The starting design was a 71-residue minibinder directed at the molybdenum cofactor biosynthesis protein MoaE from a Trueperaceae bacterium. Nothing was measured: every structure and effect described here came from structure prediction.

Target sequence: MTDYNIVTRDPIDLSVLVPLISATEFGAIATFLGLVRSPNNGKVVLYIDYEGYESMMEAQMQSIATELREDFNIGQVVIAHRLGRLQPGDTSIAVLVSGRHRKETLAACAAGIDRIKERLPVWKHETTTEGTNWVPGTNVAGKTL

Starting binder sequence: MEILKVLDYVLRKISDRIFSIELKDKDGNIILIVALKYKDENGKSKAQLKIYRRDGNTFILLEEGVYDVKD

Modelled complex:
Amino acid sequence: MTDYNIVTRDPIDLSVLVPLISATEFGAIATFLGLVRSPNNGKVVLYIDYEGYESMMEAQMQSIATELREDFNIGQVVIAHRLGRLQPGDTSIAVLVSGRHRKETLAACAAGIDRIKERLPVWKHETTTEGTNWVPGTNVAGKTL
Amino acid sequence: MEILKVLDYVLRKISDRIFSIELKDKDGNIILIVALKYKDENGKSKAQLKIYRRDGNTFILLEEGVYDVKD
């Protein structure tokens, strides 16, 4: 079973990704797209810069995909993360999971995005009409939710 | 408070702003610190750190934070 672990500076195109994990034995595909929002926390977002440790991101994506198959009865996985400067509406991350039935497929997709947010060495810096905020919003010294 | 004795380390420059240090302690535990160095909107030097423990082929996030850097 082939997984797809994609770190890219090109736009993420769902129409390219869905066919990669489609097969007649899979009755479900679950998809999560993380998008750049504006406004965010009451501020107008001009753009977000994403930076990351690319080789480690790819390794962690494969590790997560393997875990999802071990933890859930699913088929194939796509994990894609875009780096560079993104505008509101751009997709920063895509998680796609194929499976036989919706319950495990949806559960695996949800778990996949959670594990990505917990593990990937990626940072984002938001620039708004009020200035550039290079610090992820947290309530304890850069701690993220 | 525990004091970890580091027996070996590898420092890498990943990019202009991203650095990593891999630490191995006496018990064989591998800790990876990945840091992004930047200047905030006031020009003050900062670093965002992600601290991982290696578990097989996976790095598990232990801690992350933002710190002032004196330059």

The binder lay against the target with four strands. Its I18, V34, L36, Q48 and K50 surrounded target W123, while L32, Y52 and F59 met target M56 on a helix. Binder R17 formed a salt bridge with target E51 and, like Y38, touched target W134. Each mutant was made from, and compared with, the best design so far, called the reference.

## Y52A and I60V

Carrying Y52A and I60V, the binder was predicted to bind far more weakly than the reference, and it could not be placed reliably. Y52, on the third strand, had rested against target M56 and R119 and hydrogen-bonded to the R119 backbone. I60, on the fourth, had only grazed R119. Losing the large ring was the likelier cause, although the two mutations were not separated.

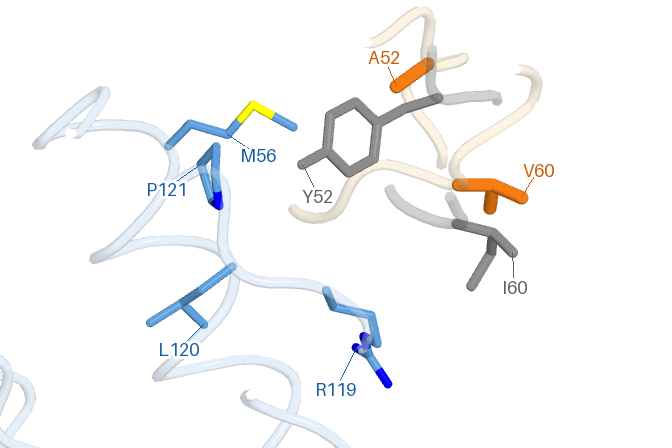
Y52A and I60V near target M56, R119 and P121, with old side chains in gray, new ones in orange and target residues in blue. These views use one predicted model apiece and draw its polar contacts as dashes; the description keeps to bonds found in a majority of the models.

## I18E and L36T

I18E with L36T merited a look, because the pair severely impaired predicted binding. No dependable pose remained. First-strand I18 had covered target E51, G52 and W123, and second-strand L36 also met W123. Both mutations put polar groups beside that indole, and the glutamate may also have been repelled by target E51.

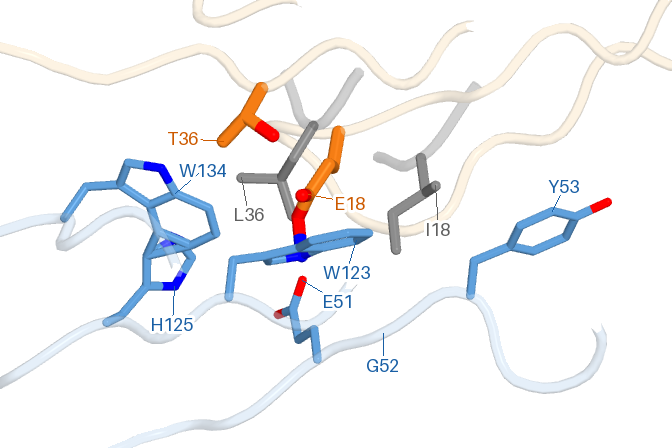
I18E and L36T beside target E51, Y53 and W123.

## S20P

When S20P was introduced, modelled binding was greatly weakened. S20 had only brushed target Y53, so its contacts hardly explained why the mutant's placement became uncertain. Proline lacks a backbone NH and restricts the chain's geometry, so it probably disturbed the first strand.

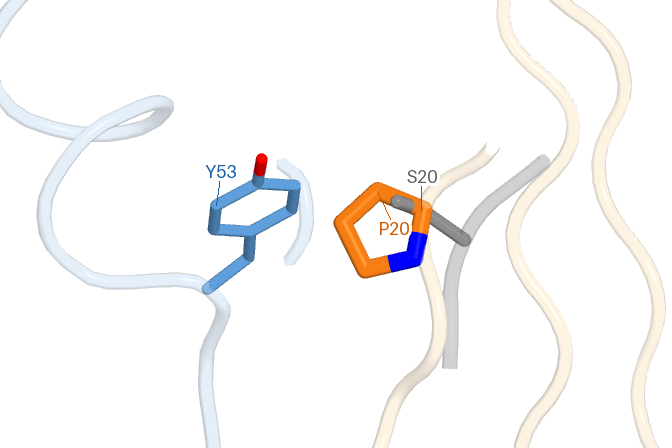
S20P near target Y53, with the mutant laid onto the earlier design's pose.

## Y38S

Under Y38S, computed affinity stayed about the same, and the reference was retained. The second-strand tyrosine had leaned on target W134, whereas serine made no lasting contact. Binder R17 also lost W134, and I18 lost target E51. These contacts appeared dispensable in this pose.

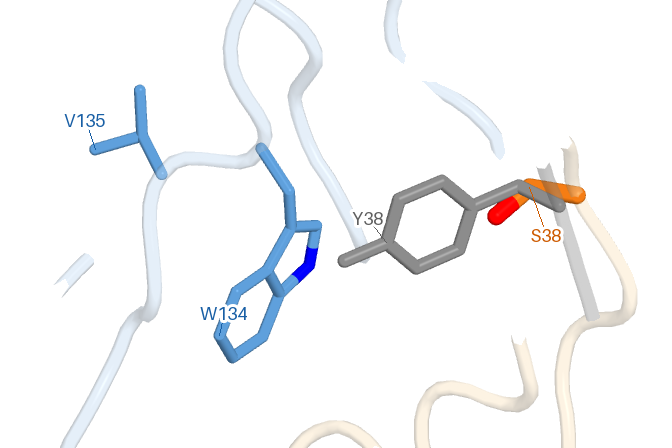
Y38S beside target W134 and V135.

## R17V and E41L

With R17V and E41L, two loop mutations, the design was probably a much weaker binder. Its position on the target was no longer well defined. R17 had paired with target E51 and touched W134, while E41 had only skimmed target T132 and N133. Valine cannot form a salt bridge, a plausible cost, but E41L may have contributed.

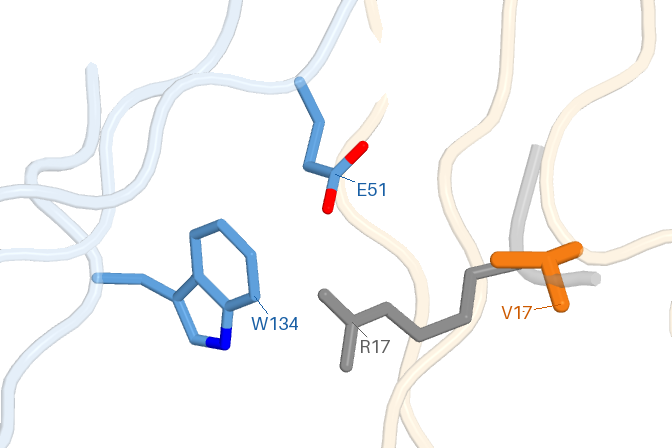
R17V beside target E51 and W134.

## V34F

V34F was instructive, because it sharply reduced predicted binding. The second-strand valine had fitted against target Y53 and W123, and with phenylalanine no credible complex emerged. The site was hydrophobic but apparently had too little room for a ring.

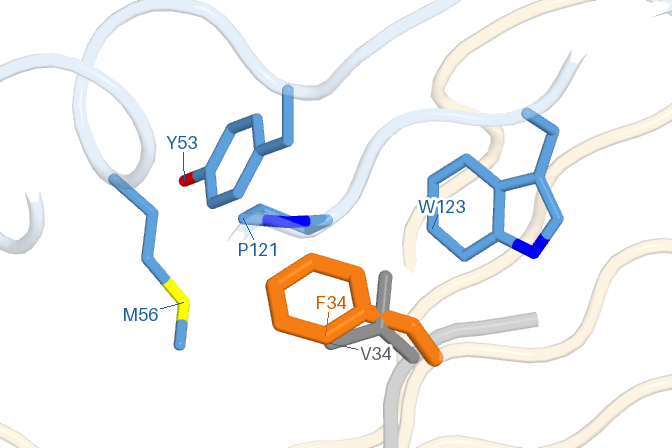
V34F among target Y53, M56, P121 and W123.

## L61V and V66A

When L61V and V66A were introduced, predicted binding improved, and this mutant became the reference. Both lay on the fourth strand. V61 kept the leucine's contact with target E118. V66 had merely grazed target P136, but A66 formed backbone-to-backbone hydrogen bonds with target T138 and V140.

The pose shifted, bringing I3 and L4 of the binder's helix onto target L145. Binder I18 exchanged target E51 for Y53, while I14 left Y53 and R17 left W134. A smaller residue at 66 may have let the backbones approach, though neither mutation was tested alone.

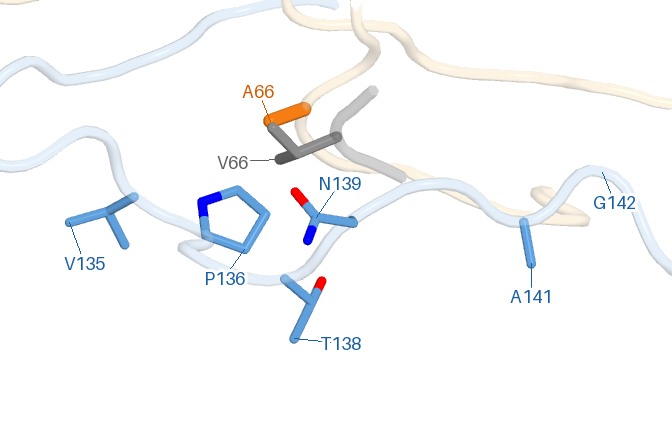
V66A beside target P136, T138 and N139.

## R17L and Y38R

Under R17L and Y38R, modelled affinity fell steeply. Leucine gave up the salt bridge to target E51 and found no steady partner. R38 kept the tyrosine's contact with target W134 and added H125. Elsewhere, binder L4 moved from target L145 to V140, A141 and G142, L36 lost W134, and L49 lost V140. Both mutants lacking R17 had fared badly, which suggested that its charge mattered, but each carried a second mutation.

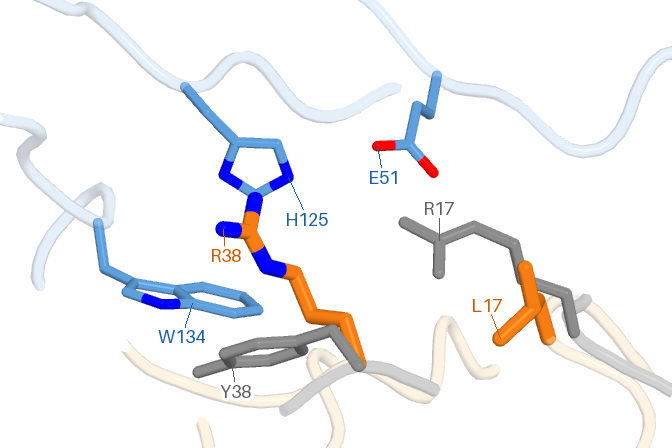
Y38R and R17L near target E51, H125 and W134.

## Y52F

Carrying Y52F, the binder was expected to bind more strongly, and it became the reference. Tyrosine had touched target M56 and hydrogen-bonded to the R119 backbone. Phenylalanine lost that bond but nestled against M56, R119 and P121.

Binder K50 moved its hydrogen bond from the backbone of target E118 to that of V122, and traded contact with R119 for P121. I18 gained target W123, while V34 lost P121. Taken with the earlier alanine mutant, this suggested that the site valued the ring and did better without the hydroxyl.

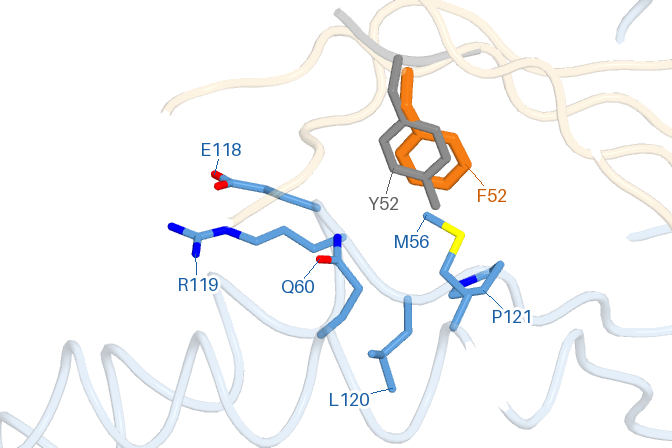
Y52F among target M56, R119 and P121.

## Q48F

Q48F deserved attention, because it greatly impaired computed binding. The third-strand glutamine had lain against target W123 and W134, and the mutant could not be docked with any certainty. Tryptophan neighbours might seem to invite another aromatic residue, but a rigid ring probably could not fit where the slimmer, flexible glutamine did.

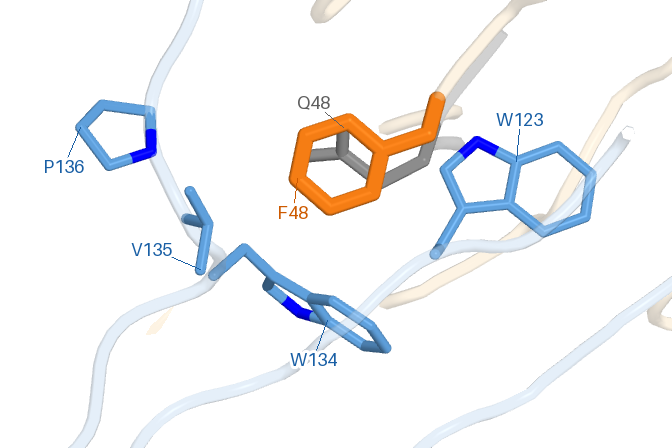
Q48F beside target W123, W134 and P136.

## T58S

When T58S was introduced, predicted binding was weakened. On the fourth strand, threonine had hydrogen-bonded to target Q60 and touched R119. Serine kept both contacts and added a hydrogen bond to R119, so the contacts did not explain the decline. Threonine's branched side chain may have supported the strand better.

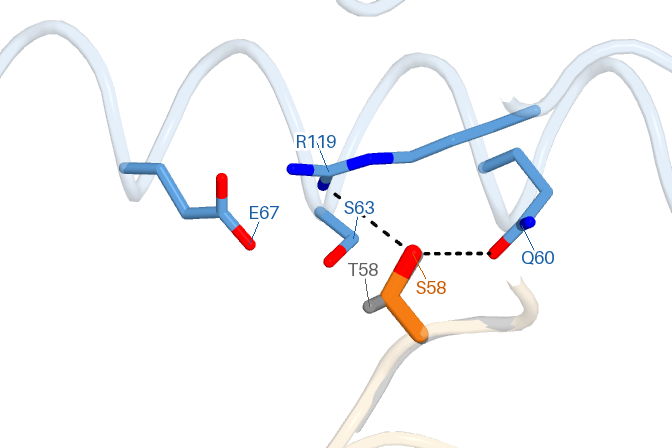
T58S near target Q60, S63 and R119.

## L4I and A66T

Under L4I and A66T, expected affinity dropped a long way. L4 had touched target L145, while A66 had bonded to the backbones of target T138 and V140 and touched N139. Neither replacement held a steady contact. The pose shifted and several contacts of the starting design returned, while binder I3 lost target L145 and S20 lost a hydrogen bond to target Y53. Threonine branches much as the original V66 did and may likewise have held the target loop away, though L4I could have shared the blame.

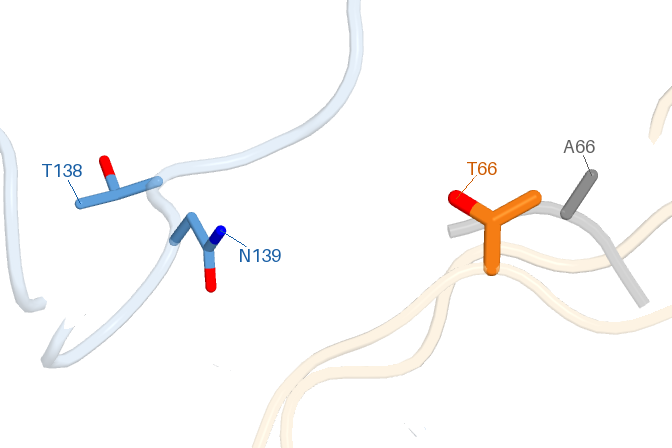
A66T beside target T138 and N139.

## I3T

Bearing I3T, the design was probably a far weaker binder. The helix isoleucine had rested on target L145, and the smaller, polar threonine kept no stable contact. The pose moved, binder L4 also left L145, and L49 left target V140. New contacts from I14 to target Y53 and from T58 to target S63 did not compensate. I3 seemed to act as a hydrophobic anchor for the end of the target chain.

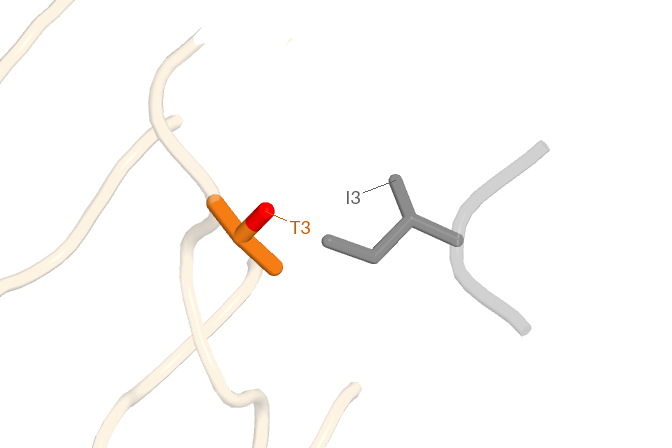
I3T, with the old binder laid onto the new pose and no target residue close enough to be drawn.

## I3D and K50P

I3D with K50P was worth examining, because the pair severely reduced modelled binding. No trustworthy pose was found. Aspartate put a charge where I3 had met target L145. Proline, within the third strand, removed a lysine that had lain along target P121, V122 and W123 and hydrogen-bonded to the V122 backbone. Either mutation could have been enough.

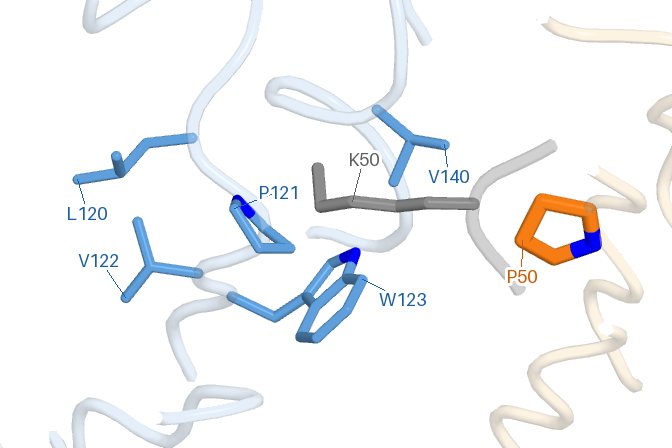
K50P beside target P121, V122 and W123.

## E64T

When E64T was introduced, computed binding became much weaker. The fourth-strand glutamate had lain against target P136, and threonine instead made a backbone hydrogen bond to target T138. Binder R17 gained contact with target E51, but I18 lost W123 and K50 lost its hold on V122. The shorter side chain may have unsettled the centre of the interface from its edge.

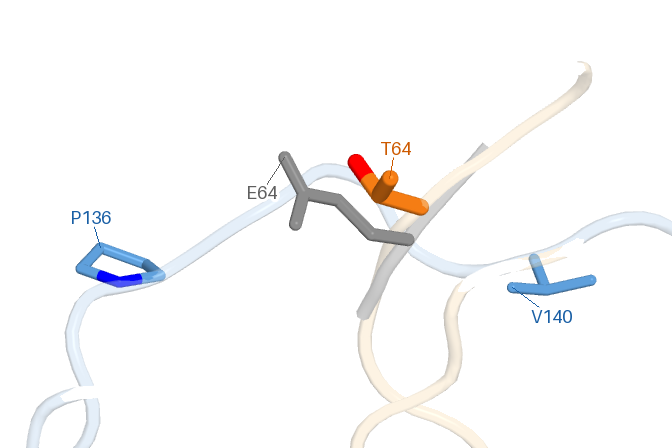
E64T near target P136 and V140.

## I18A

Under I18A, predicted affinity fell sharply, and the binder's placement became unreliable. Isoleucine had spanned target Y53 and W123, which a lone methyl group could hardly do. This single mutation supported the earlier hint from I18E that the position needed hydrophobic bulk.

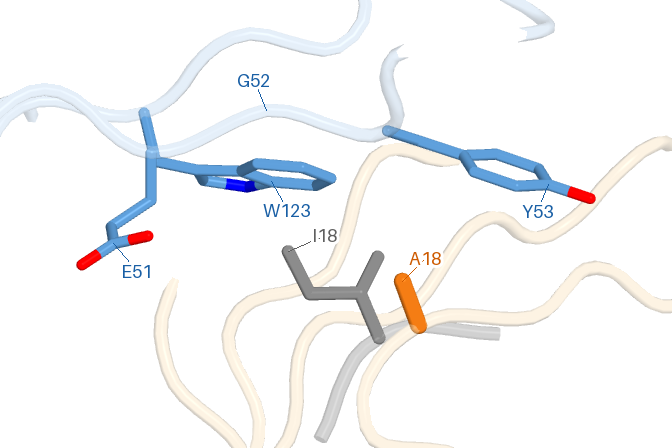
I18A beside target Y53 and W123.

## E64K

Carrying E64K, the binder was expected to bind far less well, with no convincing pose. Lysine had the length to replace glutamate against target P136, but the opposite charge. Since threonine had also done poorly, glutamate's shape and charge may both have mattered, although the contacts revealed no charged partner on the target.

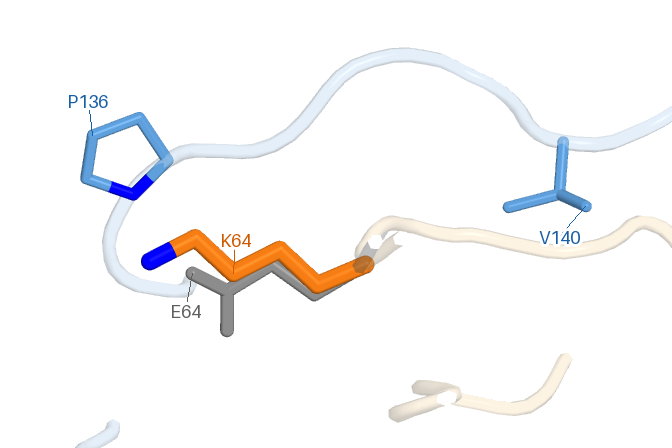
E64K near target P136 and V140.

## L62I

L62I was worth a look, because it improved predicted binding, and the mutant became the reference. The fourth-strand leucine had made no persistent contact, whereas isoleucine reached target T144. Binder L4 lost target L145, evidently at a tolerable cost. Branching near the backbone suits a strand and may have presented the side chain better to the target's tail.

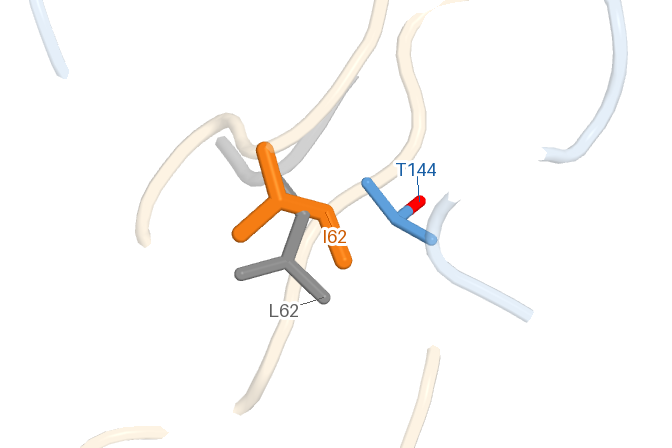
L62I beside target T144.

## What the target favored

The best design carried Y52F, L61V, L62I and V66A. It was predicted to bind far better than the starting design, with a confidently modelled interface.

Final binder sequence: MEILKVLDYVLRKISDRIFSIELKDKDGNIILIVALKYKDENGKSKAQLKIFRRDGNTFIVIEEGAYDVKD

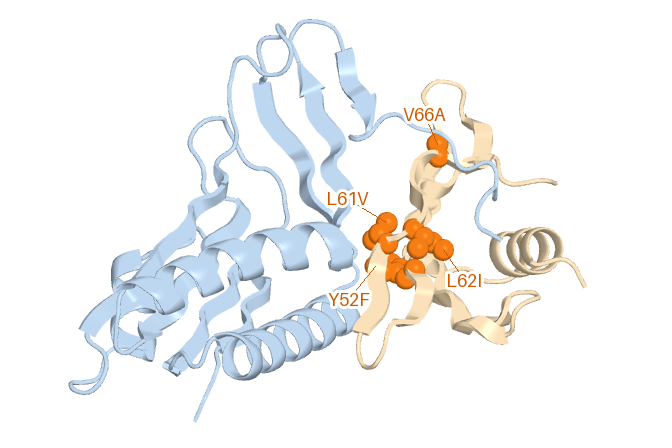
The whole final complex, with the target in pale blue, the binder in pale orange and side chains that differ from the start as orange spheres.

The predictions favored a closely fitted hydrophobic centre. Target Y53 and W123 were best served by a bulky aliphatic residue at binder position 18 and a compact one at 34, with L36, Q48 and K50 completing the cover of W123. Target M56, R119 and P121 preferred a plain aromatic ring at binder 52. At the margins, the models supported threonine at 58 and, less directly, arginine at 17 opposite target E51. Y38 was dispensable in the starting pose.

The target's terminal loop, from P136 to L145, offered a second hold. There the predictions favored binder isoleucines at 3 and 62, glutamate at 64, and alanine at 66, which arrived together with V61 and paired backbone to backbone with the loop. Binder E63, never varied, hydrogen-bonded along target A141 to T144.

The models disfavored prolines in the strands, rings at binder positions 34 and 48, and smaller or polar replacements at 3 and 18. An added hydrogen bond was no guarantee of better predicted binding, and fit appeared to count for more.